Fitting a nanobody to a charged helical face of ribosome hibernation promoting factor

A helix that mixes small nonpolar side chains with acids and bases poses an awkward problem: a binder must cover the nonpolar surface without leaving the neighbouring charges cut off from both water and a partner. The site on this target, ribosome hibernation promoting factor from Planctomycetota, was of that kind.

Target sequence: MRIEVTGKHVELTDAIVEYARAKCEKLTRFYDGLMEIECVLDKAAHNEFTAEIVCDVVKHENFVVNARGPDVYACIDQAEDRMARRLRDFKEKLRDNRR

Starting nanobody: QWQLVESGGGLVQAGGSLRLSCTASGFTYTIPLMGWYRQTAGNEREWVAFILDDGYESYADSVKGRFTISRDNAKNTVYLQMNSLKPEDTAVYYCATIALRDGQGGGGERYWGQGTPVTVSS

This is the structural model for those sequences.
């Protein structure tokens, strides 16, 4: 399982990369079928940041979440929370279908 | 203005234990990520463990099962309990944090302490 952090119009310091990787690593606690996690960070004009997290899941469509706001670290936090909820919900559906 | 102070290092026999602590001061918020690195002479700093402000913890493979990281969010203090110490754990241990710039987040910074030496004798 790999975690990739990519920046578009934002400086990717070691600090930002380390933080994004740590938050993405946490997602593996919610579902062990993750093959890859990509976190894409971007800064638009007017000091708006976005964080997109894409989870590549074994034998399933990718999950994608987005967050935006004035603080890239808050964007990472919000995207991680949304993805964690998506993965928990997905895992519960799989458990319910197993009977 | 921001300051990290490590303590708890020292000389210990192989198989022994030490508990390191690091207090971060000058911050007006709970630090999102705190961790430990270590460095031997002539080598790059090696990541050891990190802990997030919600309690999620992660460890380097070389220390899993032997080291435990924890934190006190109210004090912005991180701890490293080191058990079953081996001579190869001998290093200077550094506390590290990730701190946000004042609400703008675009280039958050990693801060380092001065380091606390740990020597494990065989």
């Amino acid at each position: 399982m790999r975690i990739e952090v990519t920046g578009k119009h934002v400086e990717l310091t070691d600090a930002i990369v380390e933080y994004a990787r740590a938050k993405c690593e946490k997602l593996t606690r919610f579902y062990d079928g993750l093959m890859e996690i990509e976190c894409v960070l971007d800064k638009a004009a007017h000091n708006e940041f976005t964080a997109e997290i894409v989870c590549d899941v074994v034998k399933h469509e990718n999950f994608v979440v987005n967050a935006r706001g004035p603080d890239v670290y808050a964007c990472i936090d919000q995207a991680e929370d949304r993805m964690a909820r998506r993965l928990r919900d997905f895992k519960e559906k799989l458990r319910d279908n197993r009977r | 203005q921001w300051q990290l102070v490590e303590s708890g290092g020292g000389l210990v026999q192989a198989g022994g234990s030490l508990r390191l602590s690091c207090t971060a001061s000058g911050f007006t918020y709970t630090i999102p990520l705190m961790g430990w690195y270590r460095q031997t002479a002539g080598n790059e700093r090696e990541w050891v463990a990190f802990i997030l402000d919600d309690g999620y913890e992660s460890y380097a493979d070389s220390v899993k099962g032997r080291f435990t990281i924890s934190r006190d969010n109210a004090k912005n203090t991180v701890y490293l309990q080191m058990n079953s110490l081996k001579p190869e754990d001998t290093a200077v241990y550094y506390c590290a944090t990730i701190a946000l710039r004042d609400g703008q987040g675009g280039g958050g910074e990693r801060y380092w302490g001065q380091g606390t030496p740990v020597t494990v004798s065989s």

Every structure and outcome here reflects a computational prediction, and none was measured. Residues are numbered sequentially along each chain, not by an antibody scheme.

At the start, the nanobody's Pro32 and Leu33 in CDR1 rested on target Tyr19, and its framework Tyr37 hydrogen-bonded to target Glu18. In CDR2, Phe50, Leu52, Asp54, Tyr56 and Ser58 faced the target helix from Ala22 to Arg29. In CDR3, Ile98 lay against target Ala15 and Glu18, Arg110 formed a salt bridge with that glutamate, and Leu100 and the Gly108 backbone met target Tyr73. All mutations below are in the nanobody, whose starting sequence was the first running best.

1. With Asp54→Leu + Ser58→Tyr, the modelled interface deteriorated. Asp54 had formed a salt bridge with target Lys26, and Ser58 a hydrogen bond with target Glu25. The mutant could not be placed reliably, plausibly because leucine cannot pair with a charge and tyrosine holds its hydroxyl much farther out than serine.

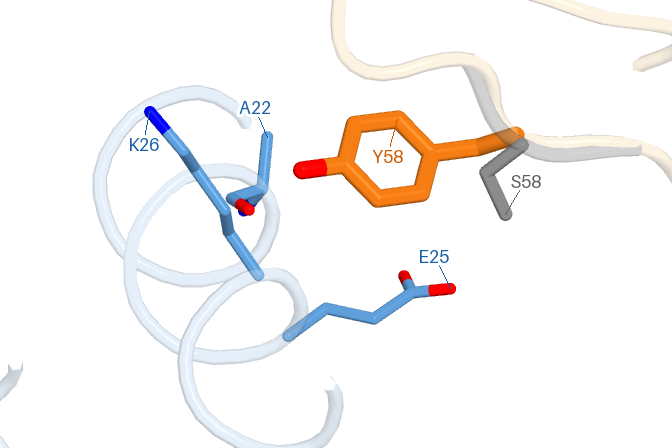
Ser58→Tyr overlaid on the earlier pose near target Ala22, Glu25 and Lys26, with the old side chain gray, the new one orange and target residues blue. In every panel, a dashed line is a polar contact in that particular model; only those that persist from model to model count as bonds in the text.

2. Pro32→Ile + Ile98→Ala + Glu109→Leu made the modelled interface deteriorate. Pro32 had covered target Tyr19, Ile98 had covered target Ala15 and Glu18, and Glu109 had only grazed that alanine. No dependable arrangement emerged, so lost nonpolar packing is only a possible explanation.

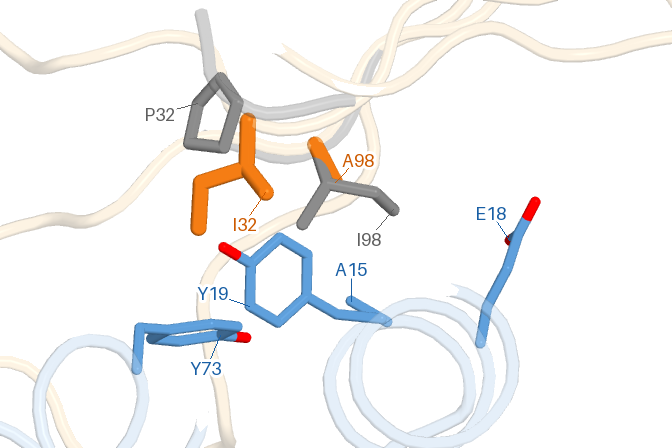
Ile98→Ala and Pro32→Ile overlaid on the earlier pose, with target Ala15, Glu18 and Tyr19.

3. The modelled interface improved with Gln104→Asn + Glu109→Asp, and this mutant became the running best. Both CDR3 side chains shortened while keeping their chemistry. Position 104 shifted its faint contact from target Asn47 to Asp71, and position 109 still grazed target Ala15. Nanobody Arg110 gained packing against target Glu18, which may have helped; the mutated residues' own contacts explained little.

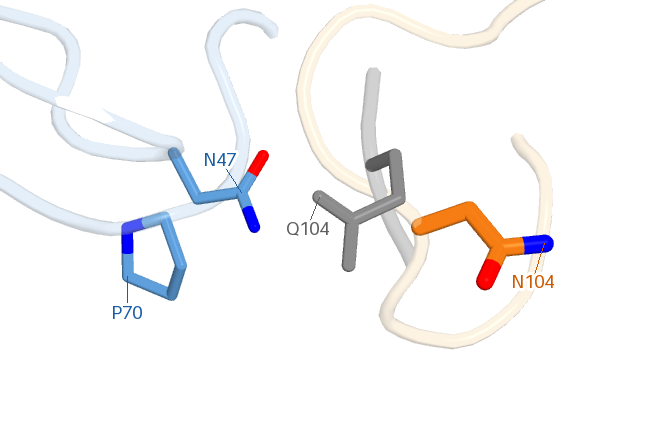
Gln104→Asn with target Asn47 and Pro70.

4. Ile98→Val + Asn104→Arg + Arg110→Met improved the modelled interface greatly and was carried forward. Val98 kept target Ala15 and traded Glu18 for Tyr19, while Arg104 made no lasting contact. Met110 gave up the salt bridge but lay across target Asp14, Ala15 and Glu18, and nanobody Leu33 also reached that glutamate. A closer fit along the helix seems likely, though no single mutation can take the credit.

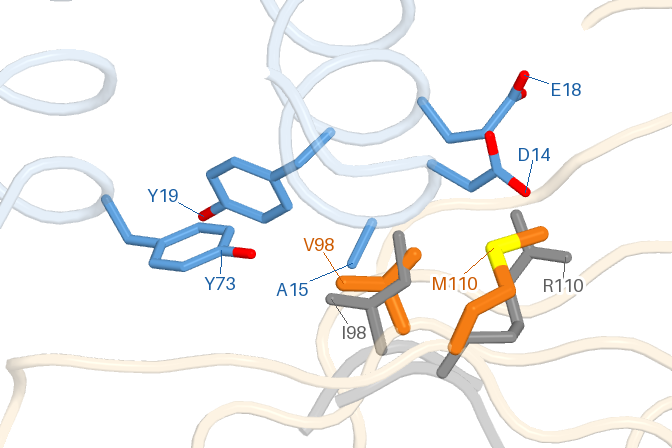
Arg110→Met and Ile98→Val with target Asp14, Ala15, Glu18 and Tyr19.

5. After Phe50→Tyr + Asp54→Pro + Tyr56→Asn, the modelled interface deteriorated sharply. Phe50 had covered target Ala22 and Glu25, and Asp54 had paired with target Lys26. Tyr56 had lain along target Glu25, Lys26 and Arg29, hydrogen-bonding to the glutamate's backbone. Removing both the charge and this broad ring may explain why the mutant had no trustworthy placement.

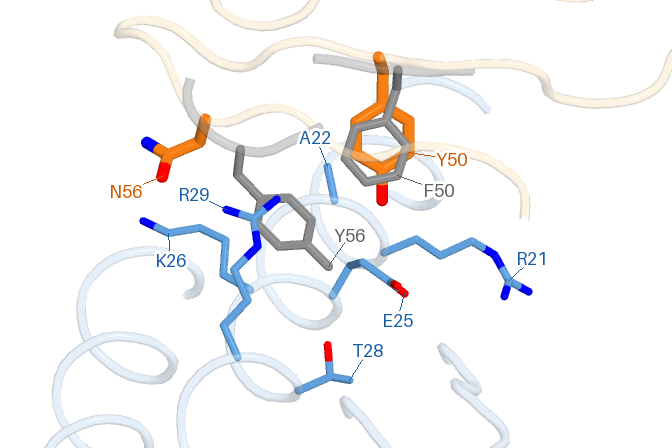
Tyr56→Asn and Phe50→Tyr with target Ala22, Glu25, Lys26 and Arg29.

6. Pro32→Thr + Val98→Ala + Gly106→Thr caused a large deterioration in the modelled interface, leaving the nanobody's position uncertain. Pro32 and Val98 had both touched target Tyr19, whereas Gly106 had no regular partner. A polar threonine at 32 and a smaller alanine at 98 probably covered the ring less well.

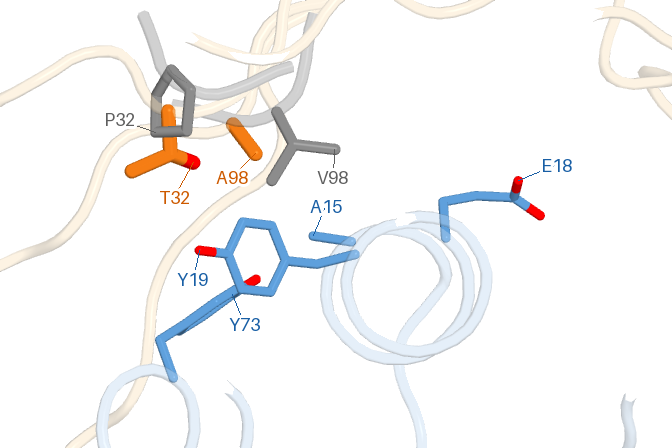
Val98→Ala and Pro32→Thr with target Ala15, Glu18 and Tyr19.

7. With Leu33→Ile + Leu52→Phe + Tyr56→Arg, the modelled interface deteriorated severely, and no credible complex emerged. Leu33 had contacted target Glu18 and Ala22, and Leu52 target Ala22 and Lys26. Both replacements altered shape, while arginine at 56 would have put a positive charge beside target Lys26 and Arg29, a possible source of repulsion.

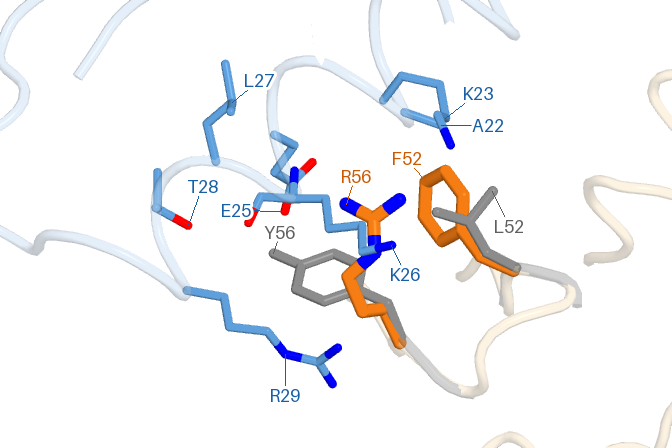
Tyr56→Arg and Leu52→Phe overlaid on the earlier pose, with target Ala22, Glu25, Lys26 and Arg29.

8. Thr30→Arg + Arg104→Asn + Met110→Arg improved the modelled interface and gave the new running best. Thr30 in CDR1 had lacked a stable partner, but Arg30 formed a salt bridge with target Asp77. Restored Arg110 paired with target Glu18 while retaining methionine's contacts with target Asp14 and Ala15. Asn104 brushed target Pro70 and Asp71, and nanobody Leu33 lost its packing against target Ala22. The added charge pairing plausibly outweighed that loss.

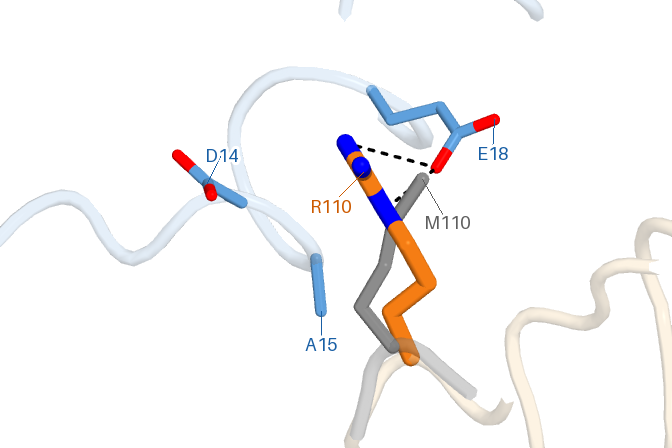
Met110→Arg with target Asp14, Ala15 and Glu18.

9. Pro32→Tyr + Asp54→Tyr + Arg110→Gln made the modelled interface deteriorate greatly. The mutations removed the charges that had paired with target Lys26 and Glu18, and put a bulky ring where proline had met target Tyr19. Any of these could have contributed, as the predicted placement was too uncertain to interpret.

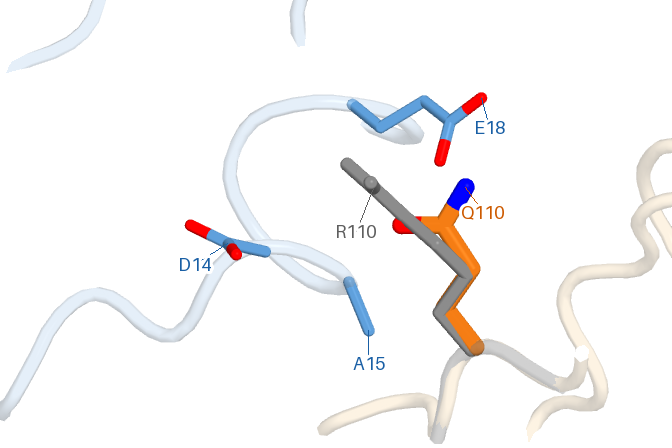
Arg110→Gln overlaid on the earlier pose, with target Asp14, Ala15 and Glu18.

10. For Arg30→Tyr + Val98→Leu + Asn104→Phe, the modelled interface deteriorated steeply, with no reliable orientation. Tyrosine could not reproduce the salt bridge to target Asp77, and leucine may have fitted poorly where valine had met target Ala15, Glu18 and Tyr19. Phenylalanine also replaced a lightly engaged polar residue with a hydrophobic one.

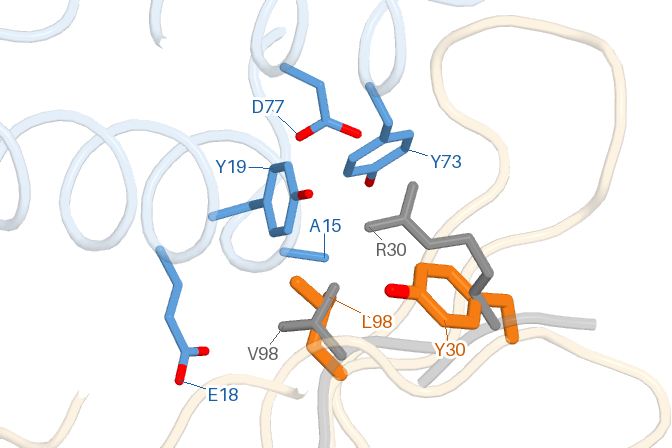
Val98→Leu and Arg30→Tyr with target Ala15, Tyr19 and Asp77.

11. Leu33→Ile + Leu52→Phe + Tyr56→Glu led to a severe deterioration of the modelled interface and an unresolved placement. Tyr56 had hydrogen-bonded to both the backbone and side chain of target Glu25, which a glutamate might repel. Both charges had now fared badly at 56, but always beside the same mutations at 33 and 52, which could also have been responsible.

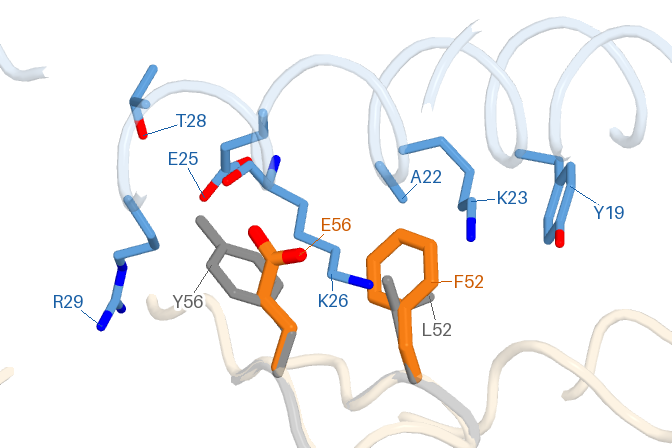
Tyr56→Glu and Leu52→Phe overlaid on the earlier pose, with target Ala22, Glu25, Lys26 and Arg29.

12. With Leu52→Phe + Asn104→His, the modelled interface deteriorated greatly. Leu52 had only skimmed target Ala22, Lys23 and Lys26; phenylalanine pressed against these and target Tyr19, while His104 grazed target Asp71. Elsewhere in the nanobody, Arg30 lost its salt bridge, Leu33 left target Tyr19, and Tyr56 lost its hydrogen bond to the target Glu25 side chain. The larger ring may have gained local contact by displacing its neighbours.

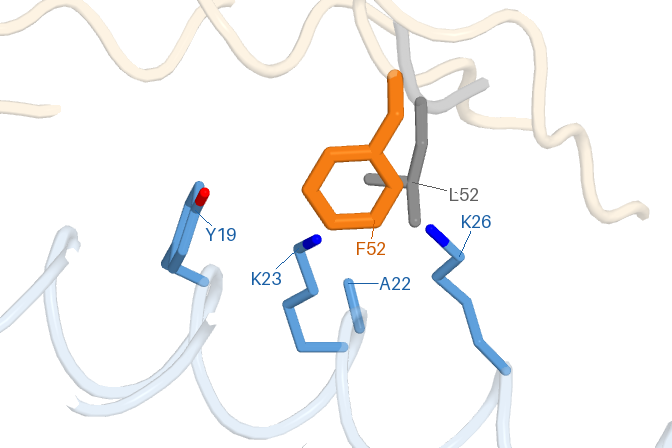
Leu52→Phe with target Tyr19, Ala22, Lys23 and Lys26.

13. Leu33→His + Asp109→Trp made the modelled interface deteriorate sharply. His33 added a hydrogen bond to target Glu18 but no longer covered target Tyr19. Trp109 merely brushed target Ala15, losing aspartate's faint touch on target Tyr73. The new polar bond may have been a poor exchange for nonpolar packing.

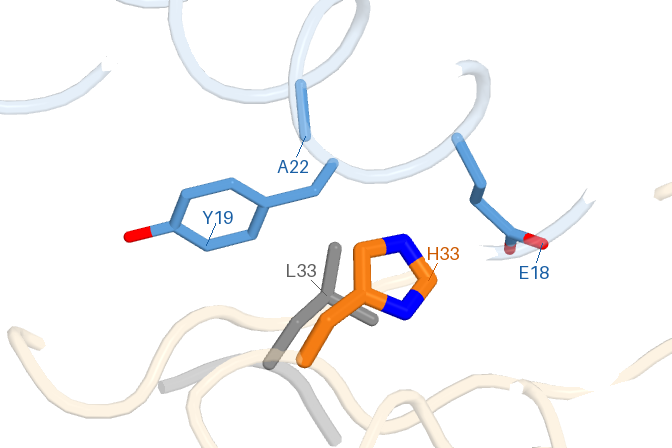
Leu33→His with target Glu18, Tyr19 and Ala22.

14. After Val98→Trp + Arg110→Lys, the modelled interface deteriorated severely. Trp98 kept target Ala15 and Glu18 but lost Tyr19. Lys110 preserved the salt bridge to target Glu18 without arginine's packing against target Asp14 and Ala15. Although nanobody Leu52 settled against target Lys26, the result suggests that shape mattered here as well as charge.

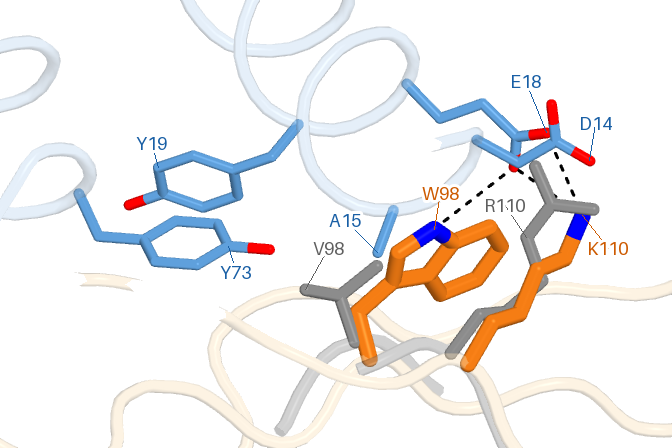
Val98→Trp and Arg110→Lys with target Asp14, Ala15, Glu18 and Tyr19.

15. Leu33→Phe + Asp54→Thr + Asn104→Leu brought a large deterioration in the modelled interface, and the nanobody docked differently. Position 33 moved from target Glu18 and Tyr19 to Asp71 and Tyr73. Thr54 only grazed target Thr13, and Leu104 had no consistent partner. Losing the salt bridge to target Lys26 may have helped release the earlier orientation.

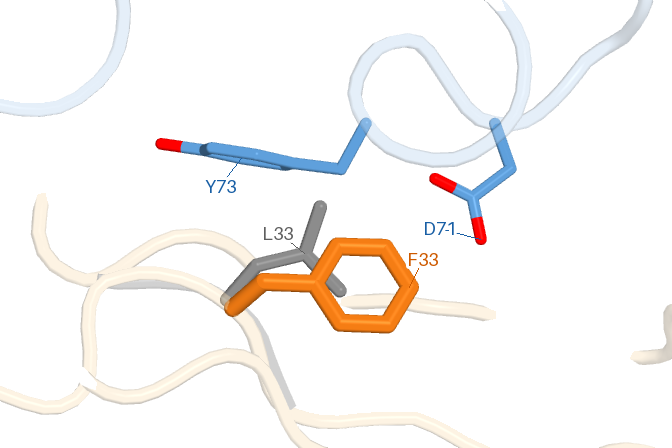
Leu33→Phe with target Asp71 and Tyr73, the old binder overlaid on the new pose.

16. With Tyr56→Trp + Gly103→Asp + Asn104→Thr, the modelled interface deteriorated greatly. Trp56 still lay along target Glu25, Lys26 and Arg29 but lacked tyrosine's hydrogen bonds. Asp103 lost glycine's light contact with target Asp71 and Ala74, Thr104 skimmed target Pro70, and nanobody Leu52 gained packing against target Lys26. The missing hydroxyl and an acid introduced near target Asp71 are both plausible causes.

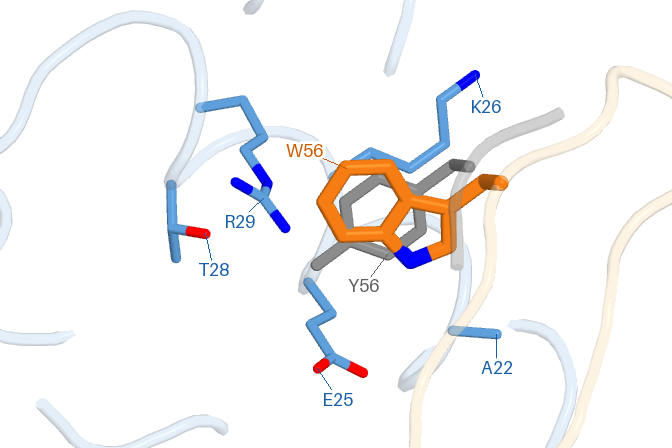
Tyr56→Trp with target Glu25, Lys26 and Arg29.

17. Asp54→Tyr + Tyr56→Trp + Gly106→Tyr made the modelled interface deteriorate steeply, leaving no convincing placement. Bulkier aromatics replaced the polar partners of target Lys26 and Glu25, along with a flexible glycine that had brushed target Asp71. Their added surface apparently could not substitute for what was removed.

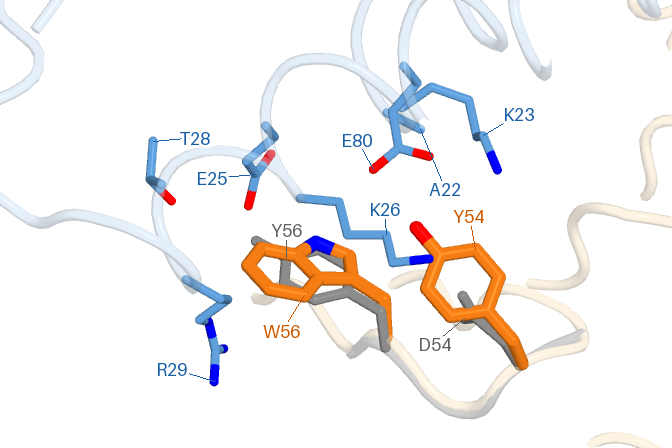
Tyr56→Trp and Asp54→Tyr overlaid on the earlier pose, with target Glu25, Lys26 and Arg29.

18. For Ser58→Arg + Gly108→Ile, the modelled interface deteriorated sharply. Ser58 had hydrogen-bonded to target Glu25, and Gly108 had lightly touched target Ala15 and Tyr73. Arginine could in principle pair with the glutamate, but either site may have lacked room; the mutant's geometry was too uncertain to tell.

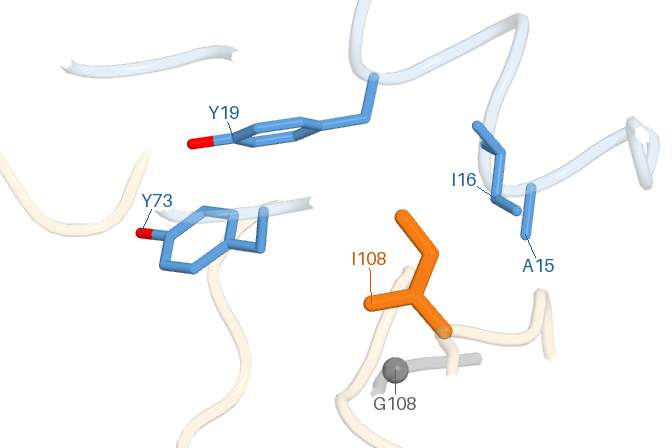
Gly108→Ile with target Ala15, Ile16, Tyr19 and Tyr73.

Mutant 8 was the best overall, differing from the start by Thr30→Arg + Ile98→Val + Gln104→Asn + Glu109→Asp. Its modelled interface was greatly improved over the start and was predicted with confidence.

Final nanobody: QWQLVESGGGLVQAGGSLRLSCTASGFTYRIPLMGWYRQTAGNEREWVAFILDDGYESYADSVKGRFTISRDNAKNTVYLQMNSLKPEDTAVYYCATVALRDGNGGGGDRYWGQGTPVTVSS

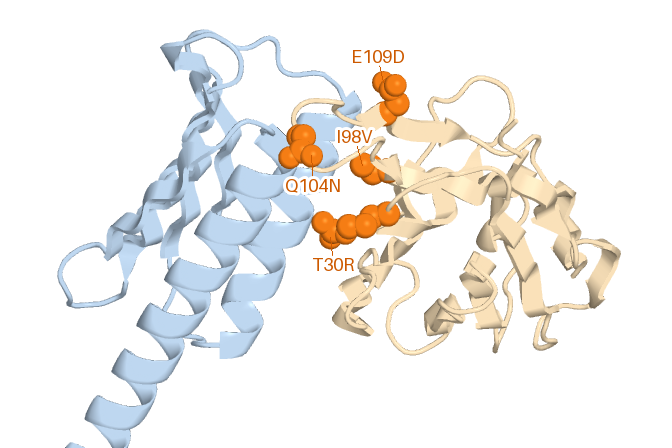
The whole final complex, with the target pale blue, the binder pale orange and side chains that differ from the start as orange spheres.

The predictions favoured a compact nonpolar centre with matched polar partners around it. At the centre, nanobody Pro32, Leu33 and Val98 gathered around target Tyr19, flanked by Phe50 on target Ala22 and Glu25, and Leu100 on target Tyr73. Around them, the favoured binder offered arginine at 30 to target Asp77, aspartate at 54 to target Lys26, and at 110 a long side chain covering target Asp14 and Ala15, with arginine also pairing with target Glu18. Its hydroxyl-bearing Tyr37 met that glutamate, its Tyr56 and Ser58 met target Glu25, and its Gly105 made a backbone hydrogen bond with target Pro70.

The predictions disfavoured mutants that replaced nanobody Pro32, Leu33, Asp54, Tyr56 or Ser58, enlarged Leu52 to phenylalanine, or put alanine, leucine or tryptophan at 98. Because every mutant combined mutations, these preferences remain inferences, but together they argue against adding bulk at the expense of a snug fit, a salt bridge or a hydrogen bond.